Engineer: A histidine sits amid largely nonpolar neighbours at the site on our target, a stress-response A/B barrel domain-containing protein from Linum.

The target sequence is: MDGGGFKRVVLFKFKEGVAVEEMLNGLKKLFSEIDLVKSAEWGEAADIEGSGASATAALPSPAKGFTHAVVMRFDSQEDCLAFMTHPAHVELGATFLDAVDDFLGLNFPVLSLK

The starting minibinder, 78 residues long, is: DYEERIREMEERIKETAGDMSEEVVDMLEELLKIAVERVKKEGFNREDRDYVDYVLYIIRQILTNYNYEPVYFRRPSQ

Predicted complex (target, then binder):
Amino acid sequence: MDGGGFKRVVLFKFKEGVAVEEMLNGLKKLFSEIDLVKSAEWGEAADIEGSGASATAALPSPAKGFTHAVVMRFDSQEDCLAFMTHPAHVELGATFLDAVDDFLGLNFPVLSLK
Amino acid sequence: DYEERIREMEERIKETAGDMSEEVVDMLEELLKIAVERVKKEGFNREDRDYVDYVLYIIRQILTNYNYEPVYFRRPSQ
């Protein structure tokens, strides 16, 4: 059993015109239904370079065009696997495929640095 | 061809089975079985294709697994 917990991060590259708030509402509902997910955080990618001294506002985002992220916490790797294969997750996740140009998932055991 | 992609994934699960617990193998095989049922469904449509595509992605990510490296999903495009 993993003593530091376990996380899954997903980055989304949503297509233009997508009703991203509807997608987020679906995730909120999913997370409320699956108690394997102990906490989840969602965010929109920030354009930090565009706020600096750079004249690169027309360049691709430093996040490689990814627009949003979700971070999920689990008690264990086994719980993460159970979530990933959970019928409700698979059904919702499939609806994201038409909404994105790309997405990227990363799963890792947690080592706290502070 | 979804049926062929599913057969290839079944082979990948078998090739990787020695690295996984029997419980994980069983989870992947069950998920793949559901995808087969979708492919054989009368009126197989865009939503069914997305479902099967996502199932195959999830299984692929689990097979490359437990590894720190990112796994990209991208619809096949030329």

How do they meet?

Analyst: Every structure and every shift in binding here is computed, with no measurement to confirm it. The binder's third helix lies across the site, where its Y54 hydrogen-bonds to that histidine, target H89. Its second helix touches target T85, and its tail runs beside target F103. Each candidate is compared with the parent, the best design so far.

Engineer: What does I58K do?

Analyst: It is predicted to be very harmful. In the third helix, I58 rests against target M84 and H89, whereas the lysine version has no reliable placement. Burying a charge there is probably costly, and the parent stays.

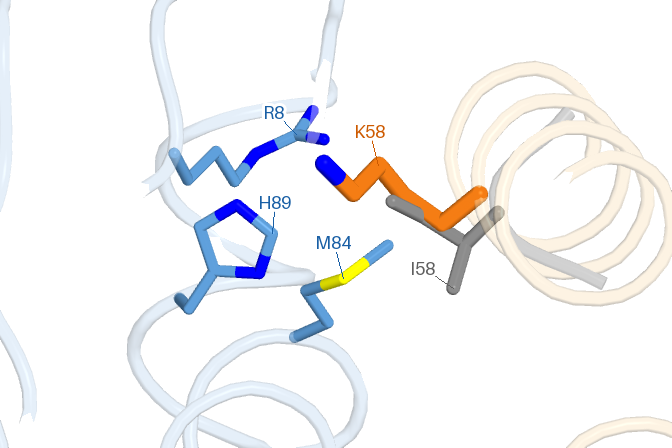
I58K is overlaid on the parent's pose near target R8, M84 and H89, with the old side chain gray, the new one orange and target residues blue. The close-ups each come from a single predicted structure, whose polar contacts are dashed; a bond that most other predictions lack is treated as absent in the text.

Engineer: And D53I, on the same helix?

Analyst: The prediction is neutral. D53 only grazes target L97, while isoleucine packs against it. That suits a leucine, but brings no evident benefit and is not kept.

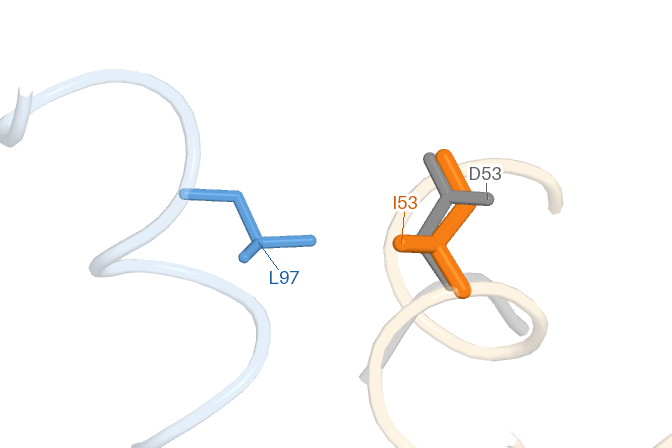
D53I is shown beside target L97.

Engineer: How does Y57N fare?

Analyst: It is a predicted loss, so Y57 stays. Both side chains touch target F103, but the binder shifts: its L31 reaches target V90 and its Y72 leaves target L104. The large ring may seat the helix better than a short amide.

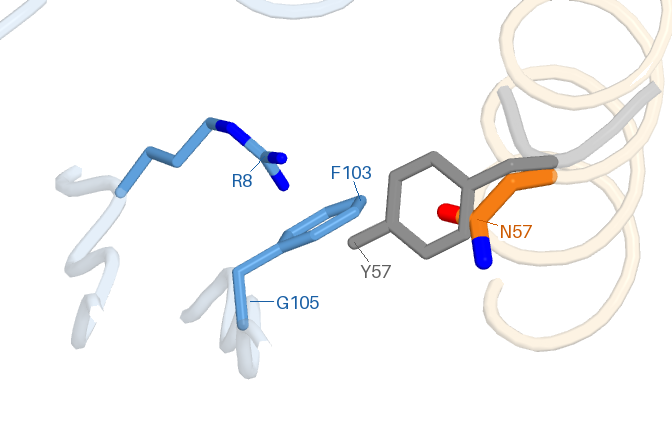
Y57N is shown with target R8, F103 and G105.

Engineer: What about Y54F?

Analyst: It is predicted to be harmless, though not adopted. Phenylalanine gives up the hydrogen bond but still packs against target H89, V90, G93, A94, L97 and F103. The hydroxyl therefore looks dispensable in this parent.

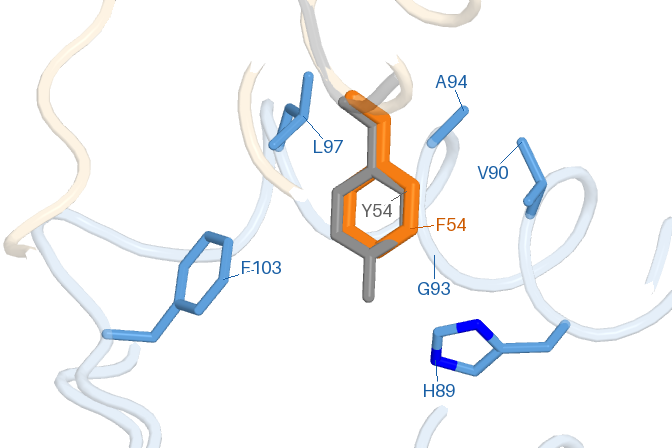
Y54F is shown among target H89, V90, G93, A94, L97 and F103.

Engineer: Suppose we take Y54M+V71Y+F73M+R75I.

Analyst: Predicted binding is about level, and the parent stands. M54 keeps the tyrosine's partners except target H89. The changed tail positions lose their contacts, including F73's backbone hydrogen bond to target F103, while binder Y57 gains a bond to the backbone of target G105. Either those tail contacts matter little or new ones compensate.

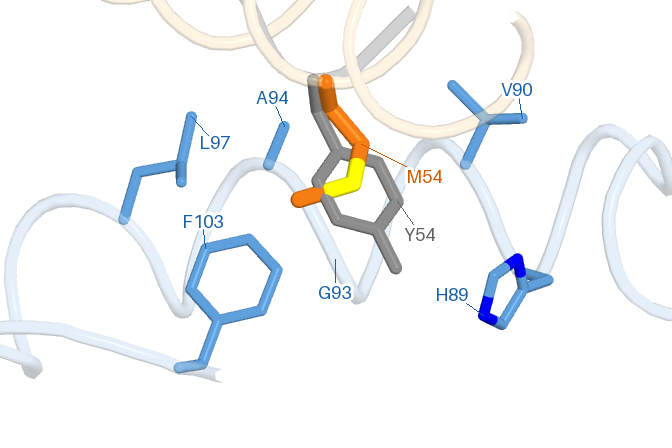
Y54M appears with target H89, V90, G93, A94, L97 and F103.

Engineer: And Y54H+I58L+F73H+R74P?

Analyst: This is predicted to destabilize the complex greatly and is dropped. It alters the central packing at positions 54 and 58 along with the tail, where R74 pairs with target D102. No dependable pose emerges, and no single change can be blamed.

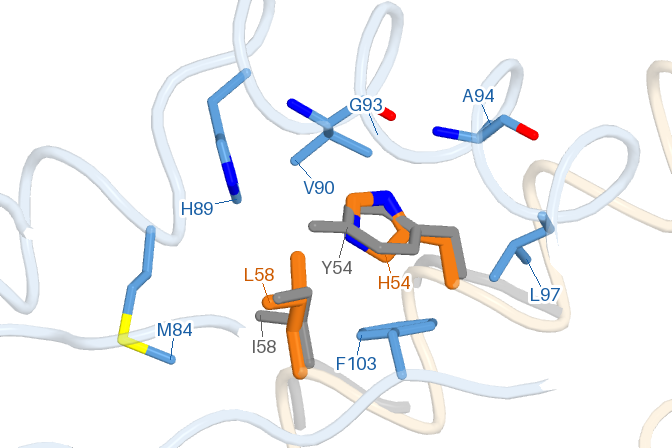
Y54H+I58L is shown with target residues including M84, H89 and L97.

Engineer: What comes of V55F+Y57W+V71M+F73L?

Analyst: A large predicted loss, also discarded. In the parent, V55 brushes target V90, and Y57 and F73 lie against target F103. Bigger rings on the helix might crowd the interface, but without a trustworthy pose that is conjecture.

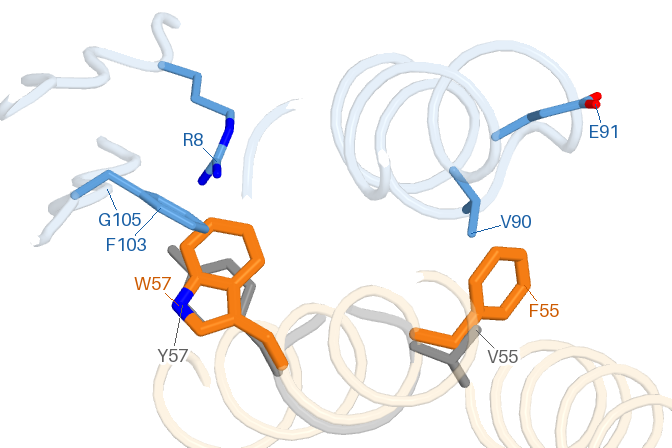
V55F+Y57W is overlaid on the parent's pose near target R8, V90 and F103.

Engineer: What about R75M, in the tail?

Analyst: The model finds little difference, so R75 remains. Its contact with target L97 disappears with methionine, as does binder Y72's with target L104. Neither seems to contribute much.

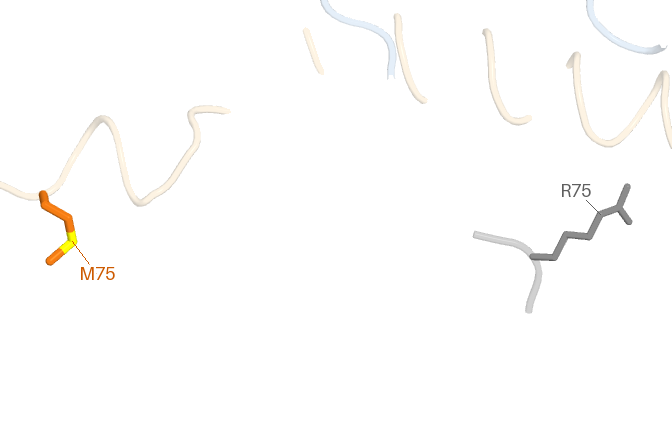
R75M is shown with the old binder overlaid on the new pose and no target residue close enough to draw.

Engineer: How about L31H+I62V+V71Q+F73Y?

Analyst: It is predicted to be helpful and becomes the parent. On the second helix, L31 simply touched target T85; H31 hydrogen-bonds to that residue's backbone and packs against target P87 and V90. V62 keeps target L81 but loses target M84, and Q71 and Y73 make no lasting contact. Elsewhere, binder M27 meets target T85 and P87, and binder Y57 bonds to target R8. A ring that can both pack and donate a hydrogen bond plausibly suits this spot, but the credit belongs to the whole set.

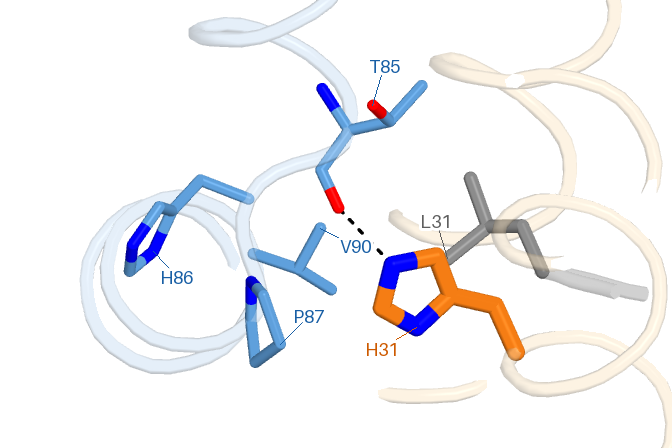
L31H is shown with target T85, H86, P87 and V90.

Engineer: What does Y51F do to that parent?

Analyst: It makes the design less likely to bind, by the model, so Y51 stays. Either ring reaches from the third helix to target V90, and the contacts do not explain the loss.

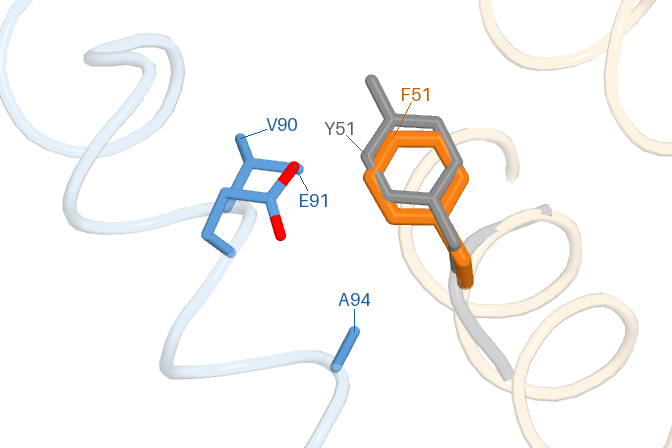
Y51F is shown near target V90, E91 and A94.

Engineer: And M27N, on the second helix?

Analyst: That is a predicted gain, and it is carried forward. Asparagine keeps target T85 but releases target P87. Binder V24 now reaches target L81, while binder I58 loses target H89. The shorter, polar side chain may let the helices settle more comfortably.

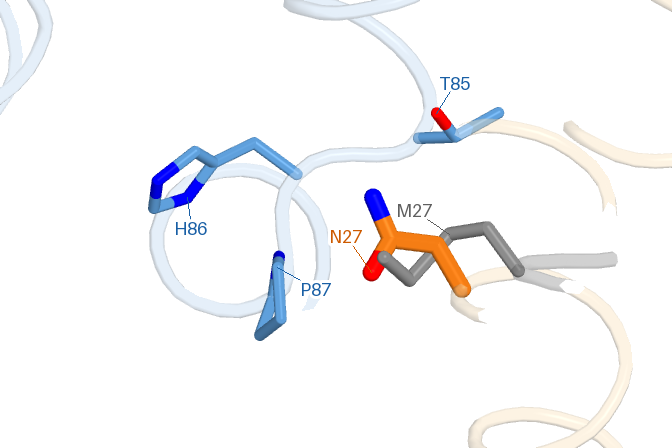
M27N appears beside target T85, H86 and P87.

Engineer: What happens with L28F+R46M+I58V+Q61S?

Analyst: It is predicted to be harmful and is set aside. Position 28 still touches target T85, but M46 cannot keep the salt bridge to target D98, and the smaller V58 and S61 largely withdraw from target M84. New contacts, including a bridge from binder R75 to target D98, apparently fail to compensate.

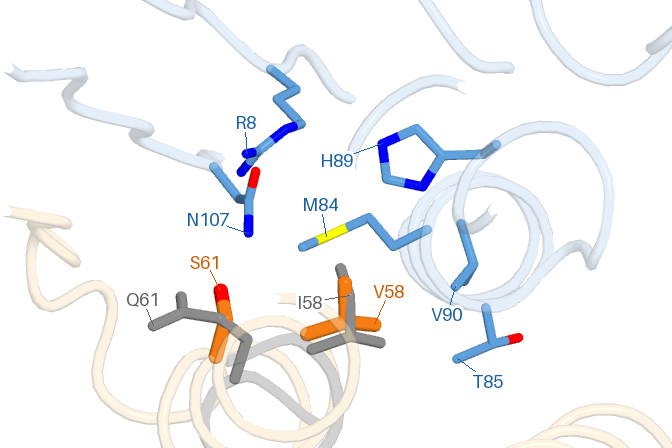
I58V+Q61S is shown with target residues including M84, T85 and H89.

Engineer: And H31N+D50A+Y57G+P76V?

Analyst: The predicted loss is large, leaving the parent in place. N31 preserves the histidine's contacts and position 76 stays free, but A50 loses target L97, and G57 loses target R8 and F103. The binder shifts, breaking Y54's bond to target H89. Glycine removes the ring and may weaken the helix, which would fit the Y57N result, though it is not isolated here.

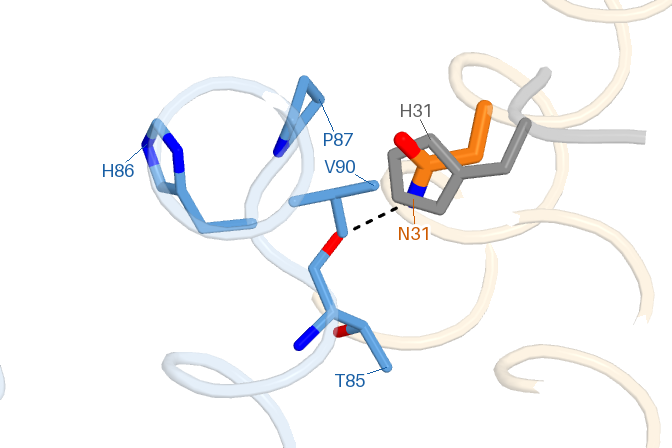
H31N is shown with target T85, H86, P87 and V90.

Engineer: How does R46M+D50N+Y54F+V55Y compare?

Analyst: It is far less likely to bind, by the model, and is not kept. N50 replaces a like-charge approach to target D98 with a hydrogen bond, but R46's salt bridge to that residue goes. F54 loses the bond to target H89, and Y55 finds no stable partner. Y54F was tolerated in the earlier parent, so suspicion falls on the other changes or their combination.

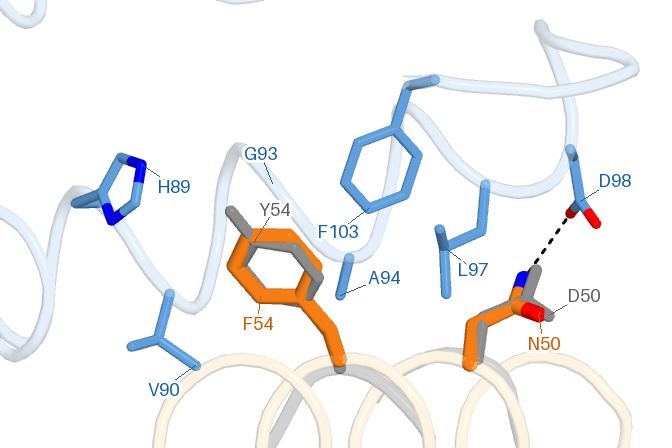
D50N+Y54F is shown with target residues including H89, L97 and D98.

Engineer: What about E23D+L28Q+D53G+Y66K?

Analyst: It is predicted to be strongly destabilizing, so the parent holds. E23 and D53 only skim the target, while L28 packs against target T85 and Y66 against target L81. The candidate has no credible pose; lost nonpolar packing and a glycine within the helix are possible reasons.

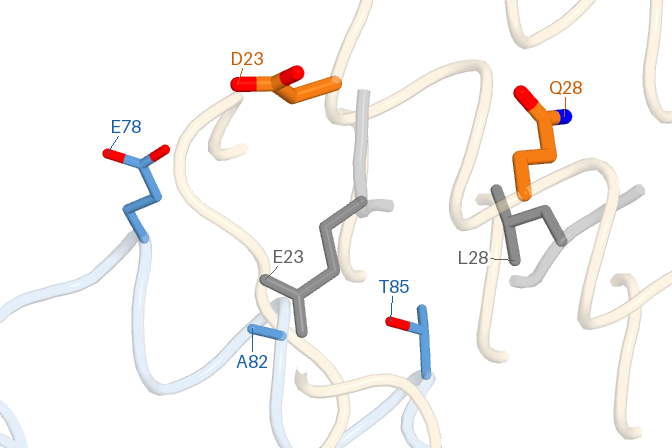
E23D+L28Q is overlaid on the parent's pose near target E78, A82 and T85.

Engineer: And V24N+R46Y+Y54L+Y57W?

Analyst: This brings a steep predicted loss and is rejected. The original side chains engage target L81, D98, H89 and R8 respectively, so the changes span the site. With no convincing placement, their effects cannot be separated.

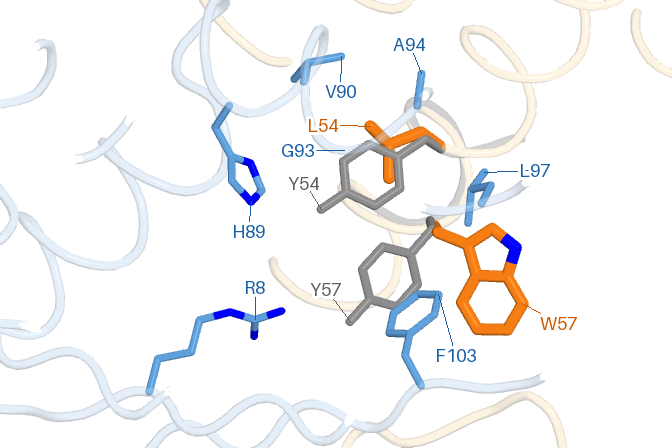
Y54L+Y57W appears with target residues including R8, H89 and F103.

Engineer: What does V24L+N27T+R46M+Q61K give?

Analyst: It is predicted to be very harmful, and the parent is retained. L24 and T27 barely reach the target, and the salt bridge to target D98 is gone. K61 still touches target M84, but binder Y57 loses its bond to target R8, perhaps because lysine brings another positive charge nearby. A new bridge from binder R38 to target E91 does not rescue the candidate.

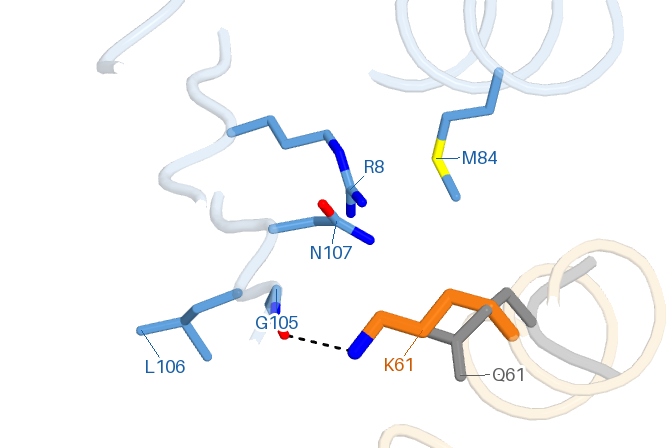
Q61K is shown with target R8, M84, G105, L106 and N107.

Engineer: How about R75Y?

Analyst: It is predicted to be harmless, with no gain to carry forward. Neither side chain holds on to the target from this tail position.

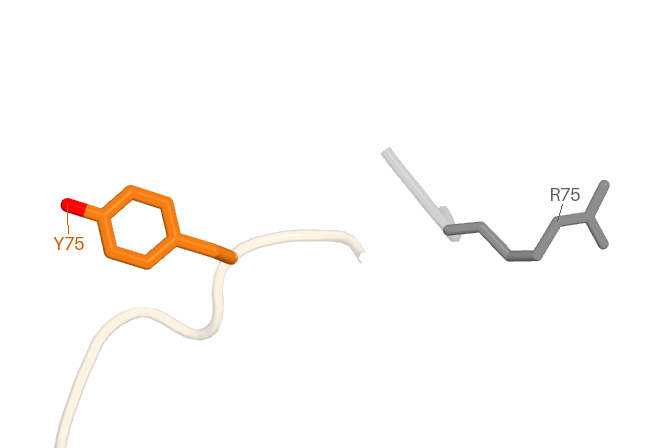
R75Y is shown with the old binder overlaid on the new pose and no target residue within drawing range.

Engineer: And E30S?

Analyst: Predicted binding is essentially unchanged, so E30 stays. This second-helix position has no persistent target contact as either glutamate or serine.

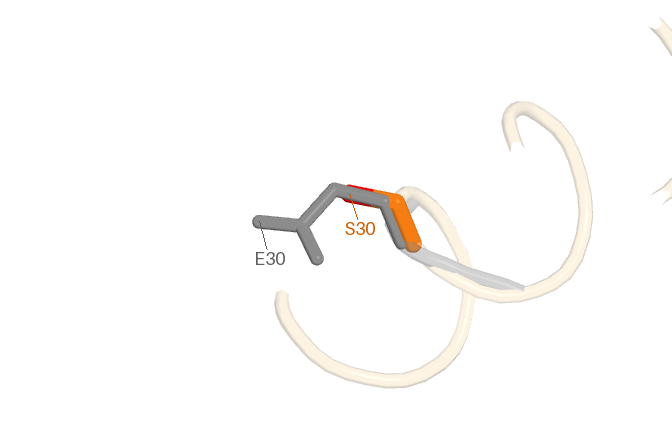
E30S is shown with no target residue near enough to draw.

Engineer: Which design comes out best overall?

Analyst: The one carrying L31H+I62V+V71Q+F73Y and then M27N. By the model, it is far more likely to bind than the start, and its interface is confidently predicted.

Its sequence is: DYEERIREMEERIKETAGDMSEEVVDNLEEHLKIAVERVKKEGFNREDRDYVDYVLYIIRQVLTNYNYEPQYYRRPSQ

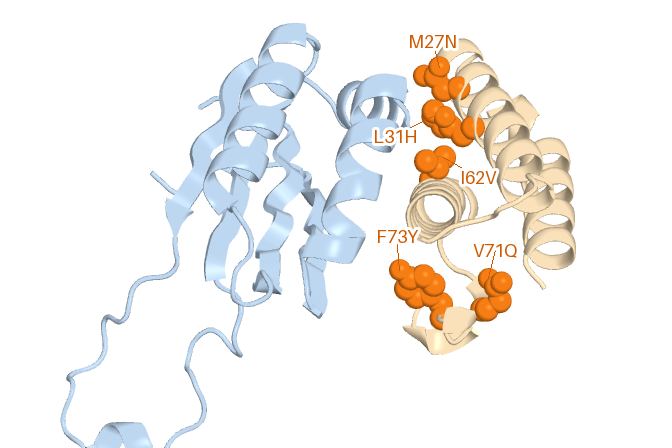
The whole final complex is shown with the target pale blue, the binder pale orange and side chains that differ from the start as orange spheres.

Engineer: So what does this target want from a binder?

Analyst: The predictions favor a nonpolar centre on the third helix. That means isoleucine at 58 against target M84 and T85, and a large side chain at 54 over target V90, G93, A94 and L97, where phenylalanine can stand in for tyrosine in the starting design. They favor tyrosine at 51, beside target V90, and at 57, beside target R8 and F103.

On the second helix, they prefer asparagine to methionine at 27 and, on evidence from combined changes, a side chain at 31 that bonds to the backbone of target T85. Combined changes also suggest keeping binder R46 paired with target D98, binder Q61 on target M84, and the packing of binder V24, L28 and Y66 around target L81 and T85. The tail looks more forgiving.

The predictions argue against a lysine at 58, small side chains at 57, and giving up established packing or the salt bridge merely to add contacts elsewhere.